The target is an AMP-binding enzyme C-terminal domain-containing protein from Micrurus.

Target sequence: MDLFMFQNKHEAVAESAVIGYPHKIKGEGAYAFIVLKKGFKLSQENLASELQSLVSKEIAKYAAPDHVQVARHLPKTRSGKIMRRVLKNIVENKADELGDLTTLDDHDTVKEIIEGHKKLLQKDQSQ

Starting minibinder sequence: MSSEEELRRIIEEVKKRLRYILDQGPKSGDREEFRRFREDALTFVINAFVAAKAIEAREKKKKQ

The predicted pose of the binder on its target:
């Protein structure tokens, strides 16, 4: 999808990924991961709230991501492709099924993403 | 053109594209193909939003 020329002009995003997953209630959920460029730091909670509000109001509620995680890195293959399967398993709470797909080089990245995911879920439950 | 007008233009372009993709997306019952299509569209939305936030922050600094 390179028809949108704007996507290559942002100065704050090093990379991002949106993971769609089956959702019992909504049918289809969306989970966004954002990696900010060096020297740029945003509150994950504020960014998530603003993004969700903007997309819901201006586009549609179904388009807004259910969760937004700001990560330092995303897990990548040796060729540099984002390992979307790893992210999807984390989003679907199947982190125990990652062992064979995780390399030692990416271990800390995956662990950080899993911990970030758990924190987001704990915040939702405490409400 | 102001940064607010540019942000508005970006939002409208993203909204039109997302609506088109969801209306004209894969007709098959292949959930994985449809899910990937939506993932790409939402990735574009997020990138555009973060770019708009960067523009907004830069404009605030200039006025202060």
């Amino acid at each position: 999808m390179d028809l949108f020329m704007f996507q290559n002009k942002h100065e704050a995003v090093a990379e991002s990924a949106v993971i769609g997953y089956p959702h019992k209630i909504k049918g289809e959920g969306a989970y966004a991961f954002i990696v900010l460029k060096k020297g740029f730091k945003l509150s994950q909670e504020n960014l998530a709230s603003e993004l969700q509000s903007l997309v819901s109001k201006e586009i549609a509620k179904y388009a807004a991501p259910d969760h937004v995680q700001v990560a330092r890195h995303l897990p990548k293959t040796r060729s540099g492709k984002i390992m979307r399967r790893v992210l999807k398993n984390i989003v679907e709470n199947k982190a125990d099924e990652l062992g064979d797909l995780t390399t030692l080089d990416d271990h800390d990245t995956v662990k950080e993403i899993i911990e970030g995911h758990k924190k987001l879920l704990q915040k939702d439950q405490s409400q | 053109m102001s940064s607010e007008e540019e942000l508005r233009r970006i939002i409208e372009e993203v909204k039109k594209r997302l609506r088109y993709i969801l209306d004209q997306g894969p007709k098959s019952g292949d959930r994985e193909e449809f899910r990937r299509f939506r993932e790409d569209a939402l990735t574009f939305v997020i990138n555009a939003f973060v770019a708009a936030k960067a523009i907004e922050a830069r404009e605030k600094k200039k006025k202060q």

All structures and binding outcomes described here are computed predictions, with no measurements behind them.

## Mutant 1: A54→R

Binder A54, on helix 2, only grazes target A12. Arginine leaves predicted binding about the same and is not kept. It hydrogen-bonds to the backbone of target A12 and rests against target K37 and F40, but binder I11, K15 and V50 lose contacts, which may offset the gain.

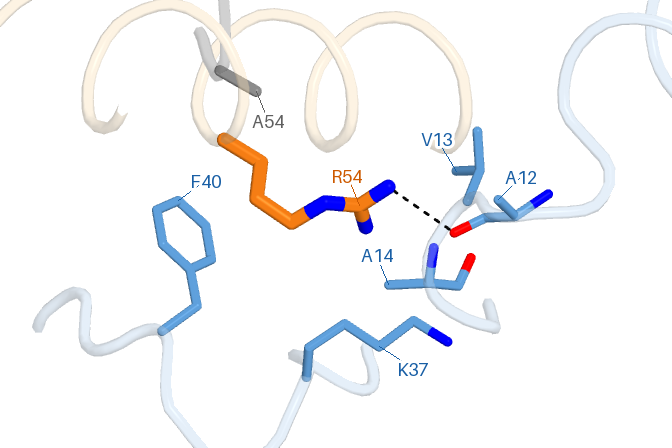
A54→R beside target A12, K37 and F40, with the old side chain gray, the new one orange and target residues blue. Throughout, dashed lines are the polar contacts of just the one model drawn; the description keeps to bonds found in a majority of the models.

## Mutant 2: R8→Y

Binder R8, on helix 1, has no stable contact with the target. The model finds the tyrosine mutant about as likely to bind, and R8 stays. The ring also finds no lasting partner.

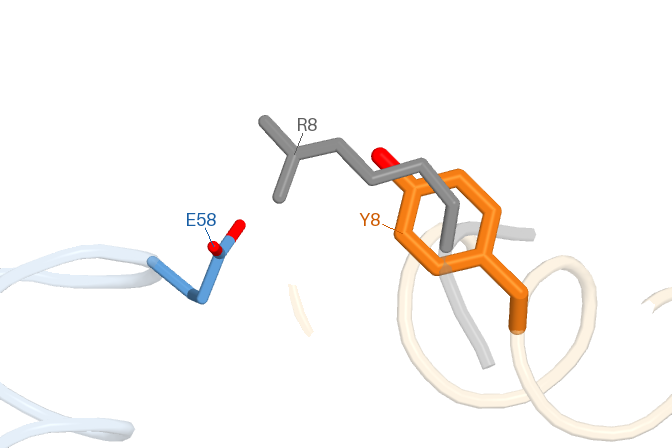
R8→Y, shown with target E58.

## Mutant 3: V45→I

On helix 2, binder V45 lightly touches target V55 and I59. Predicted binding hardly changes with isoleucine, which is not adopted. It additionally brushes target L51 and L54, and binder A41 meets target F4, apparently too little to matter.

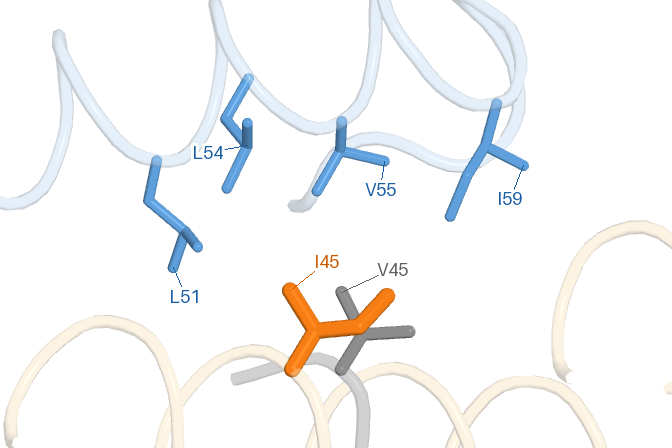
V45→I among target L51, L54, V55 and I59.

## Mutant 4: R8→L

Leucine replaces binder R8, which lacks a consistent target partner. The substitution is predicted to impair binding and is discarded. The binder can no longer be placed reliably, and the contacts do not explain why leucine fares worse than tyrosine.

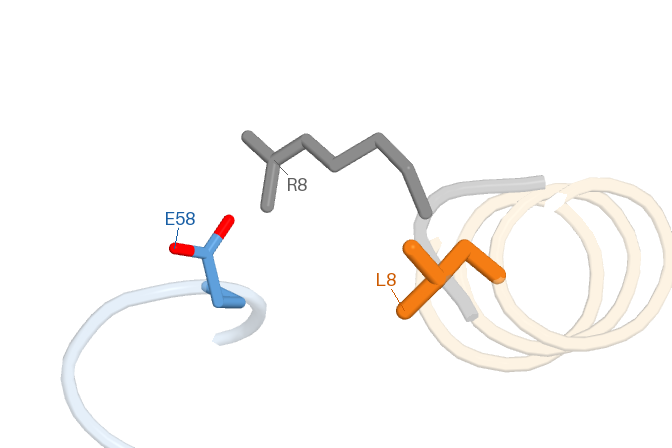
R8→L superimposed on the earlier design's pose, with target E58.

## Mutant 5: V14→F

Binder V14, on helix 1, just reaches target I59. Phenylalanine is essentially neutral for predicted binding, so valine remains. The ring sits against target I59, but binder R38 loses its hydrogen bond to the backbone of target Y62, possibly an even trade.

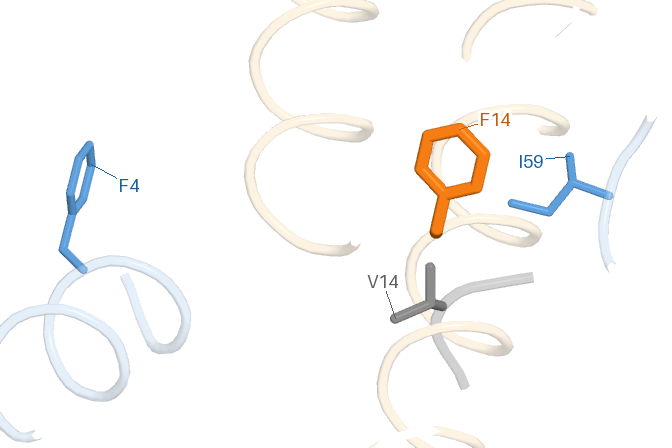
V14→F with target F4 and I59.

## Mutant 6: V50→R

Binder V50, on helix 2, lies against target A12 and V13. By the model, the arginine mutant is less likely to bind, and it is dropped. No dependable bound arrangement emerges; a long, charged side chain probably suits this nonpolar patch poorly.

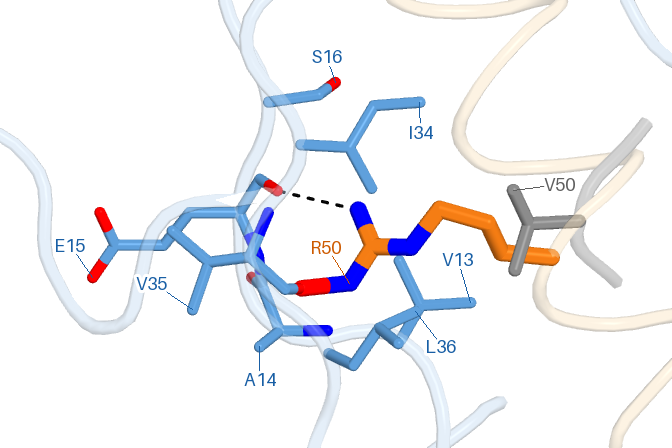
V50→R near target V13, S16, I34 and L36.

## Mutant 7: I10→V

On helix 1, binder I10 contacts target F6. Shortening it to valine has little effect on predicted binding, and I10 is retained. Valine loses that contact while binder A54 gains one with target L42, perhaps in compensation.

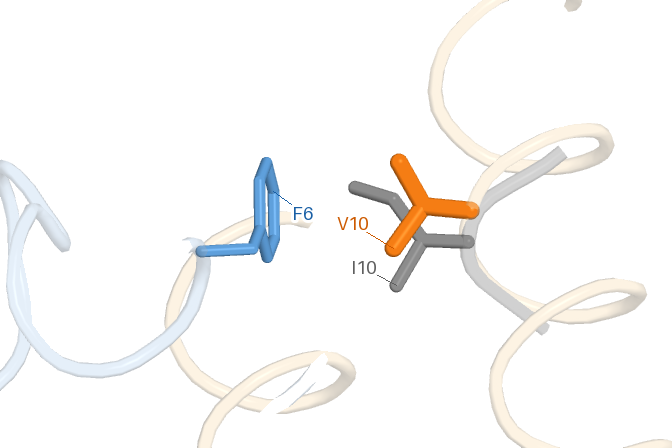
I10→V with target F6, the old binder overlaid on the new pose.

## Mutant 8: A48→F

Binder A48, on helix 2, also sits against target F6. The mutant is modelled as about equal to the running best and is not kept. Phenylalanine meets target H10 instead, seemingly just exchanging partners.

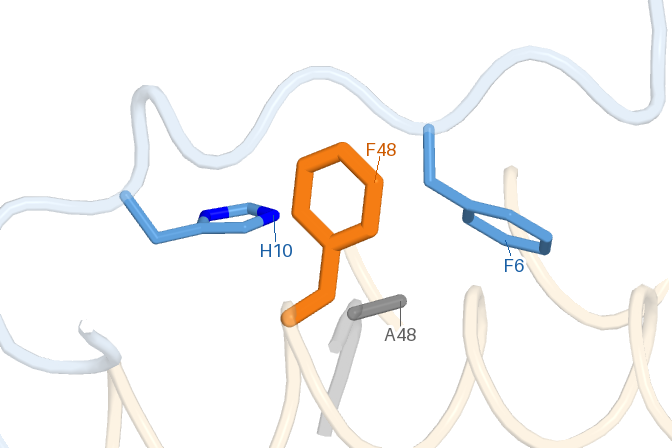
A48→F with target F6 and H10.

## Mutant 9: A51→R

Binder A51, on helix 2, rests on target H10. Arginine is predicted to improve binding, and this mutant becomes the running best. Its partner is still target H10, so the contacts leave the gain unexplained.

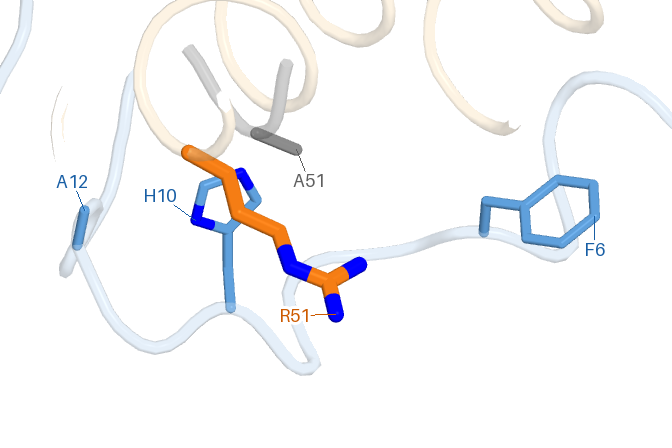
A51→R near target F6, H10 and A12.

## Mutant 10: L18→Y

Binder L18, on helix 1, skims target I59 and Y62. The model makes the tyrosine mutant more likely to bind, and the substitution is carried forward. Tyrosine has no persistent contact itself, but the binder shifts. Binder L22 now meets target I59 and forms a backbone hydrogen bond with target Y62, which binder P26 also touches. Binder K15 leaves target I59, and binder R35 loses its salt bridge to target E28. The benefit may therefore come indirectly, through repositioning.

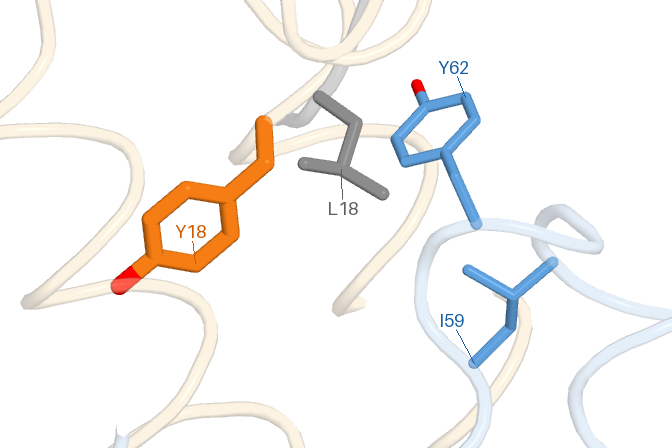
L18→Y with target I59 and Y62.

## Mutant 11: A54→R

In the running best, binder A54 now lies against target F40. Arginine again makes little difference to predicted binding and is set aside. It hydrogen-bonds to the backbone of target E11 and touches target A12 and F40, while gains and losses elsewhere on helix 2 appear to balance.

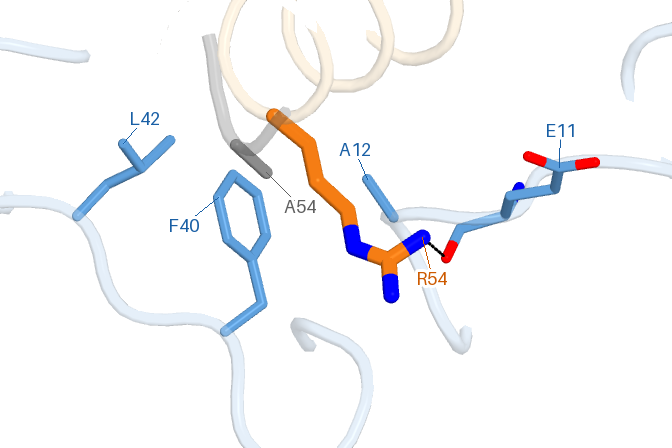
A54→R among target E11, A12, F40 and L42.

## Mutant 12: T43→M

Binder T43, on helix 2, has only glancing contact with target S16, A17 and V18. Predicted binding improves with methionine, which joins the running best. It lies against target strand residues S16 and V18, suggesting that its longer reach helps. Binder R38, L42 and K53 also gain contacts, although binder L22 loses its hydrogen bond.

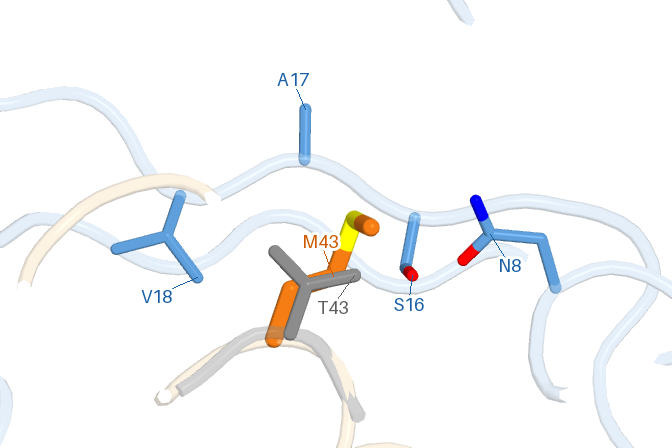
T43→M with target N8, S16, A17 and V18.

## Mutant 13: L7→F

Binder L7, on helix 1, contacts target L54. Phenylalanine is predicted to impair binding severely and is rejected. It still touches target L54, and binder L22 regains its hydrogen bond, but binder F37 and L42 lose target I59 and binder R38 loses target G29. The bulkier ring may disturb the seating of helix 2.

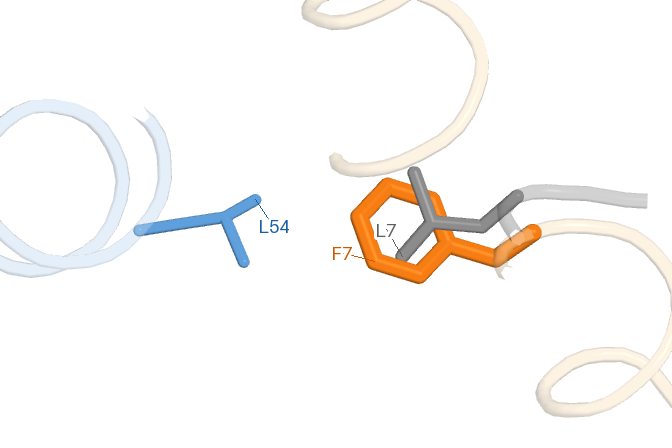
L7→F beside target L54.

## Mutant 14: K15→L

Binder K15, on helix 1, hydrogen-bonds to the backbone of target E58. With leucine the binder is more likely to bind, by the model, and becomes the running best. Leucine packs against target L54 and E58, and the binder moves so that its Y18 contacts target I59 and A63 and hydrogen-bonds to the latter's backbone. This fit along the target's helices plausibly outweighs the contacts lost by binder L7, I11 and P26.

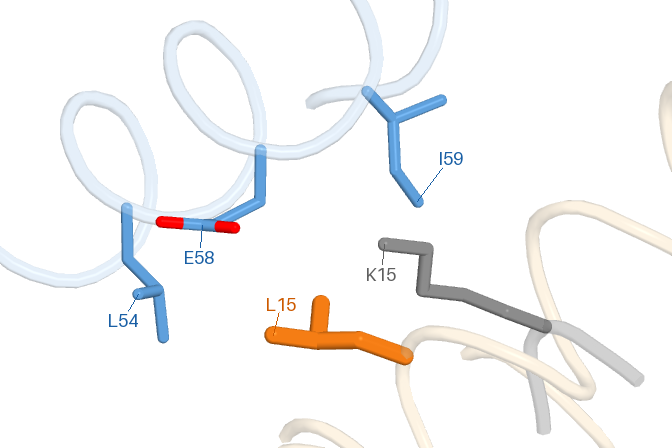
K15→L with target L54, E58 and I59, the old binder overlaid on the new pose.

## Mutant 15: I11→N

Binder I11, on helix 1, now only brushes target L54. Asparagine impairs predicted binding, so I11 stays. The new residue holds no stable target contact, and its polarity and low helix propensity may weaken the binder's own fold.

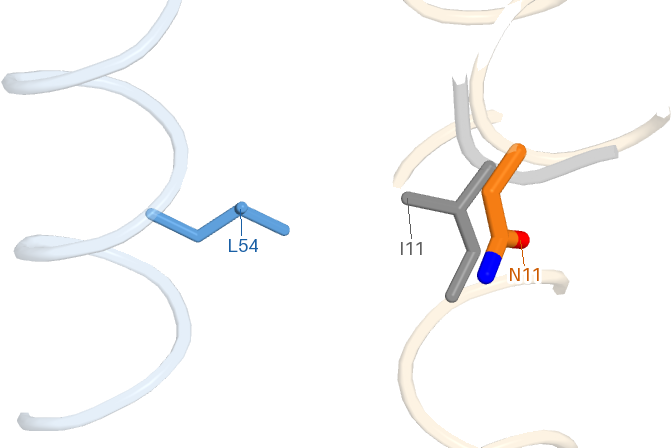
I11→N beside target L54.

## Mutant 16: Y18→I

Binder Y18 rests on target I59 and A63 and hydrogen-bonds to the latter's backbone. The model finds the isoleucine mutant far less likely to bind, and tyrosine is retained. No reliable complex is obtained, probably because isoleucine lacks both the ring's reach and its hydroxyl.

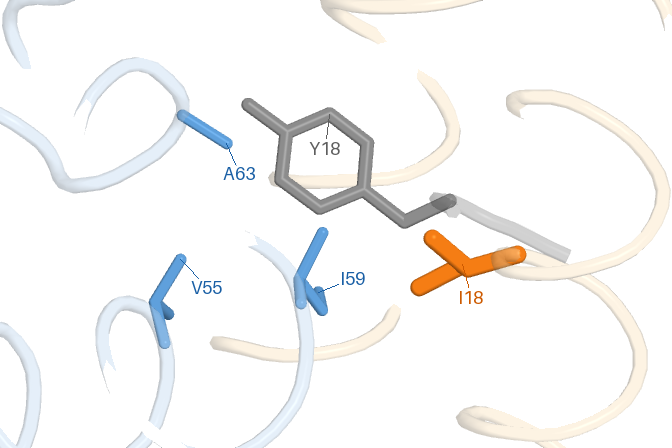
Y18→I with target V55, I59 and A63.

## Mutant 17: M43→N

Binder M43 contacts target S16 in the running best. Predicted binding is roughly unchanged by asparagine, and methionine stays. Asparagine hydrogen-bonds to target S16 and touches target V18, while binder N47 and F49 gain contacts. Either polar or nonpolar engagement of this strand seems to serve.

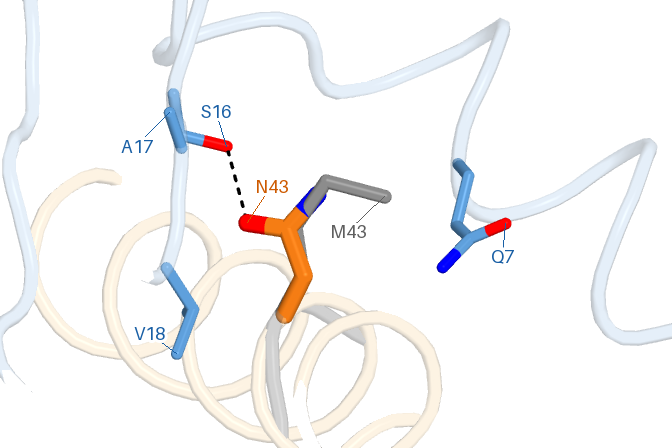
M43→N with target Q7, S16, A17 and V18.

## Mutant 18: L42→Y

Binder L42, on helix 2, nestles against target V18 and P65. Tyrosine is predicted to impair binding greatly and is discarded. The model cannot place this mutant with confidence; the site is probably too tight for a large ring with a polar tip.

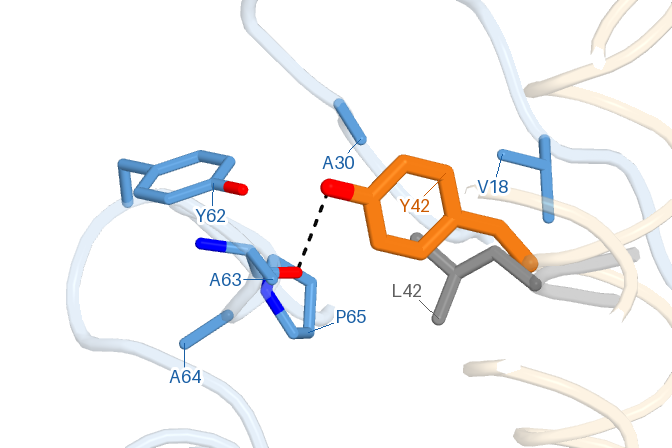
L42→Y among target V18, A30, Y62, A63 and P65.

## The final design

The best design overall carries K15→L/L18→Y/T43→M/A51→R. By the model, it is far more likely to bind than the starting design, and its interface is predicted with confidence.

Final sequence: MSSEEELRRIIEEVLKRYRYILDQGPKSGDREEFRRFREDALMFVINAFVRAKAIEAREKKKKQ

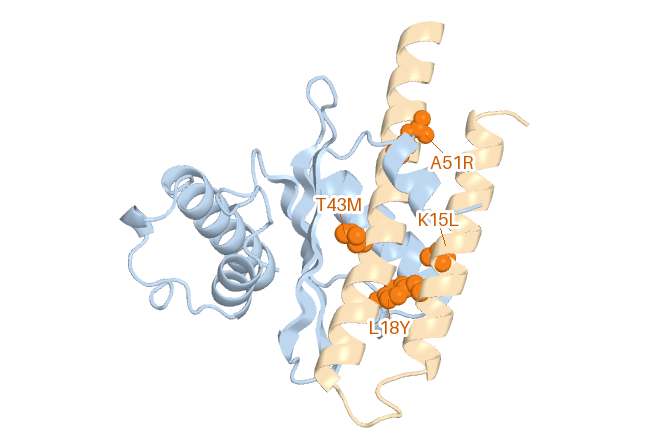
The final complex, with the target pale blue, the binder pale orange and side chains that differ from the start as orange spheres.

## What the predictions favor

On helix 1, the predictions favor leucine at binder position 15, against target L54 and E58, and tyrosine at 18, reaching target I59 and A63. Binder L22 extends this surface to target Y62.

On helix 2, they favor a nonpolar face: binder L42 against target V18 and P65, binder I46 and F49 around target L51, and binder V50 against target V13. Binder position 43 does well with methionine or asparagine engaging target S16. Arginine is preferred to alanine at binder position 51, although it has no steady contact in the final complex. Modelled salt bridges join binder R35, E39 and K53 to target E28, R84 and E50, respectively, but no mutant tests them.

The predictions argue against aromatic bulk at binder positions 7 and 42, arginine at 50, asparagine at 11, isoleucine at 18 and leucine at 8. The larger side chains tried at binder positions 14, 45, 48 and 54 add or exchange contacts without improving predicted binding.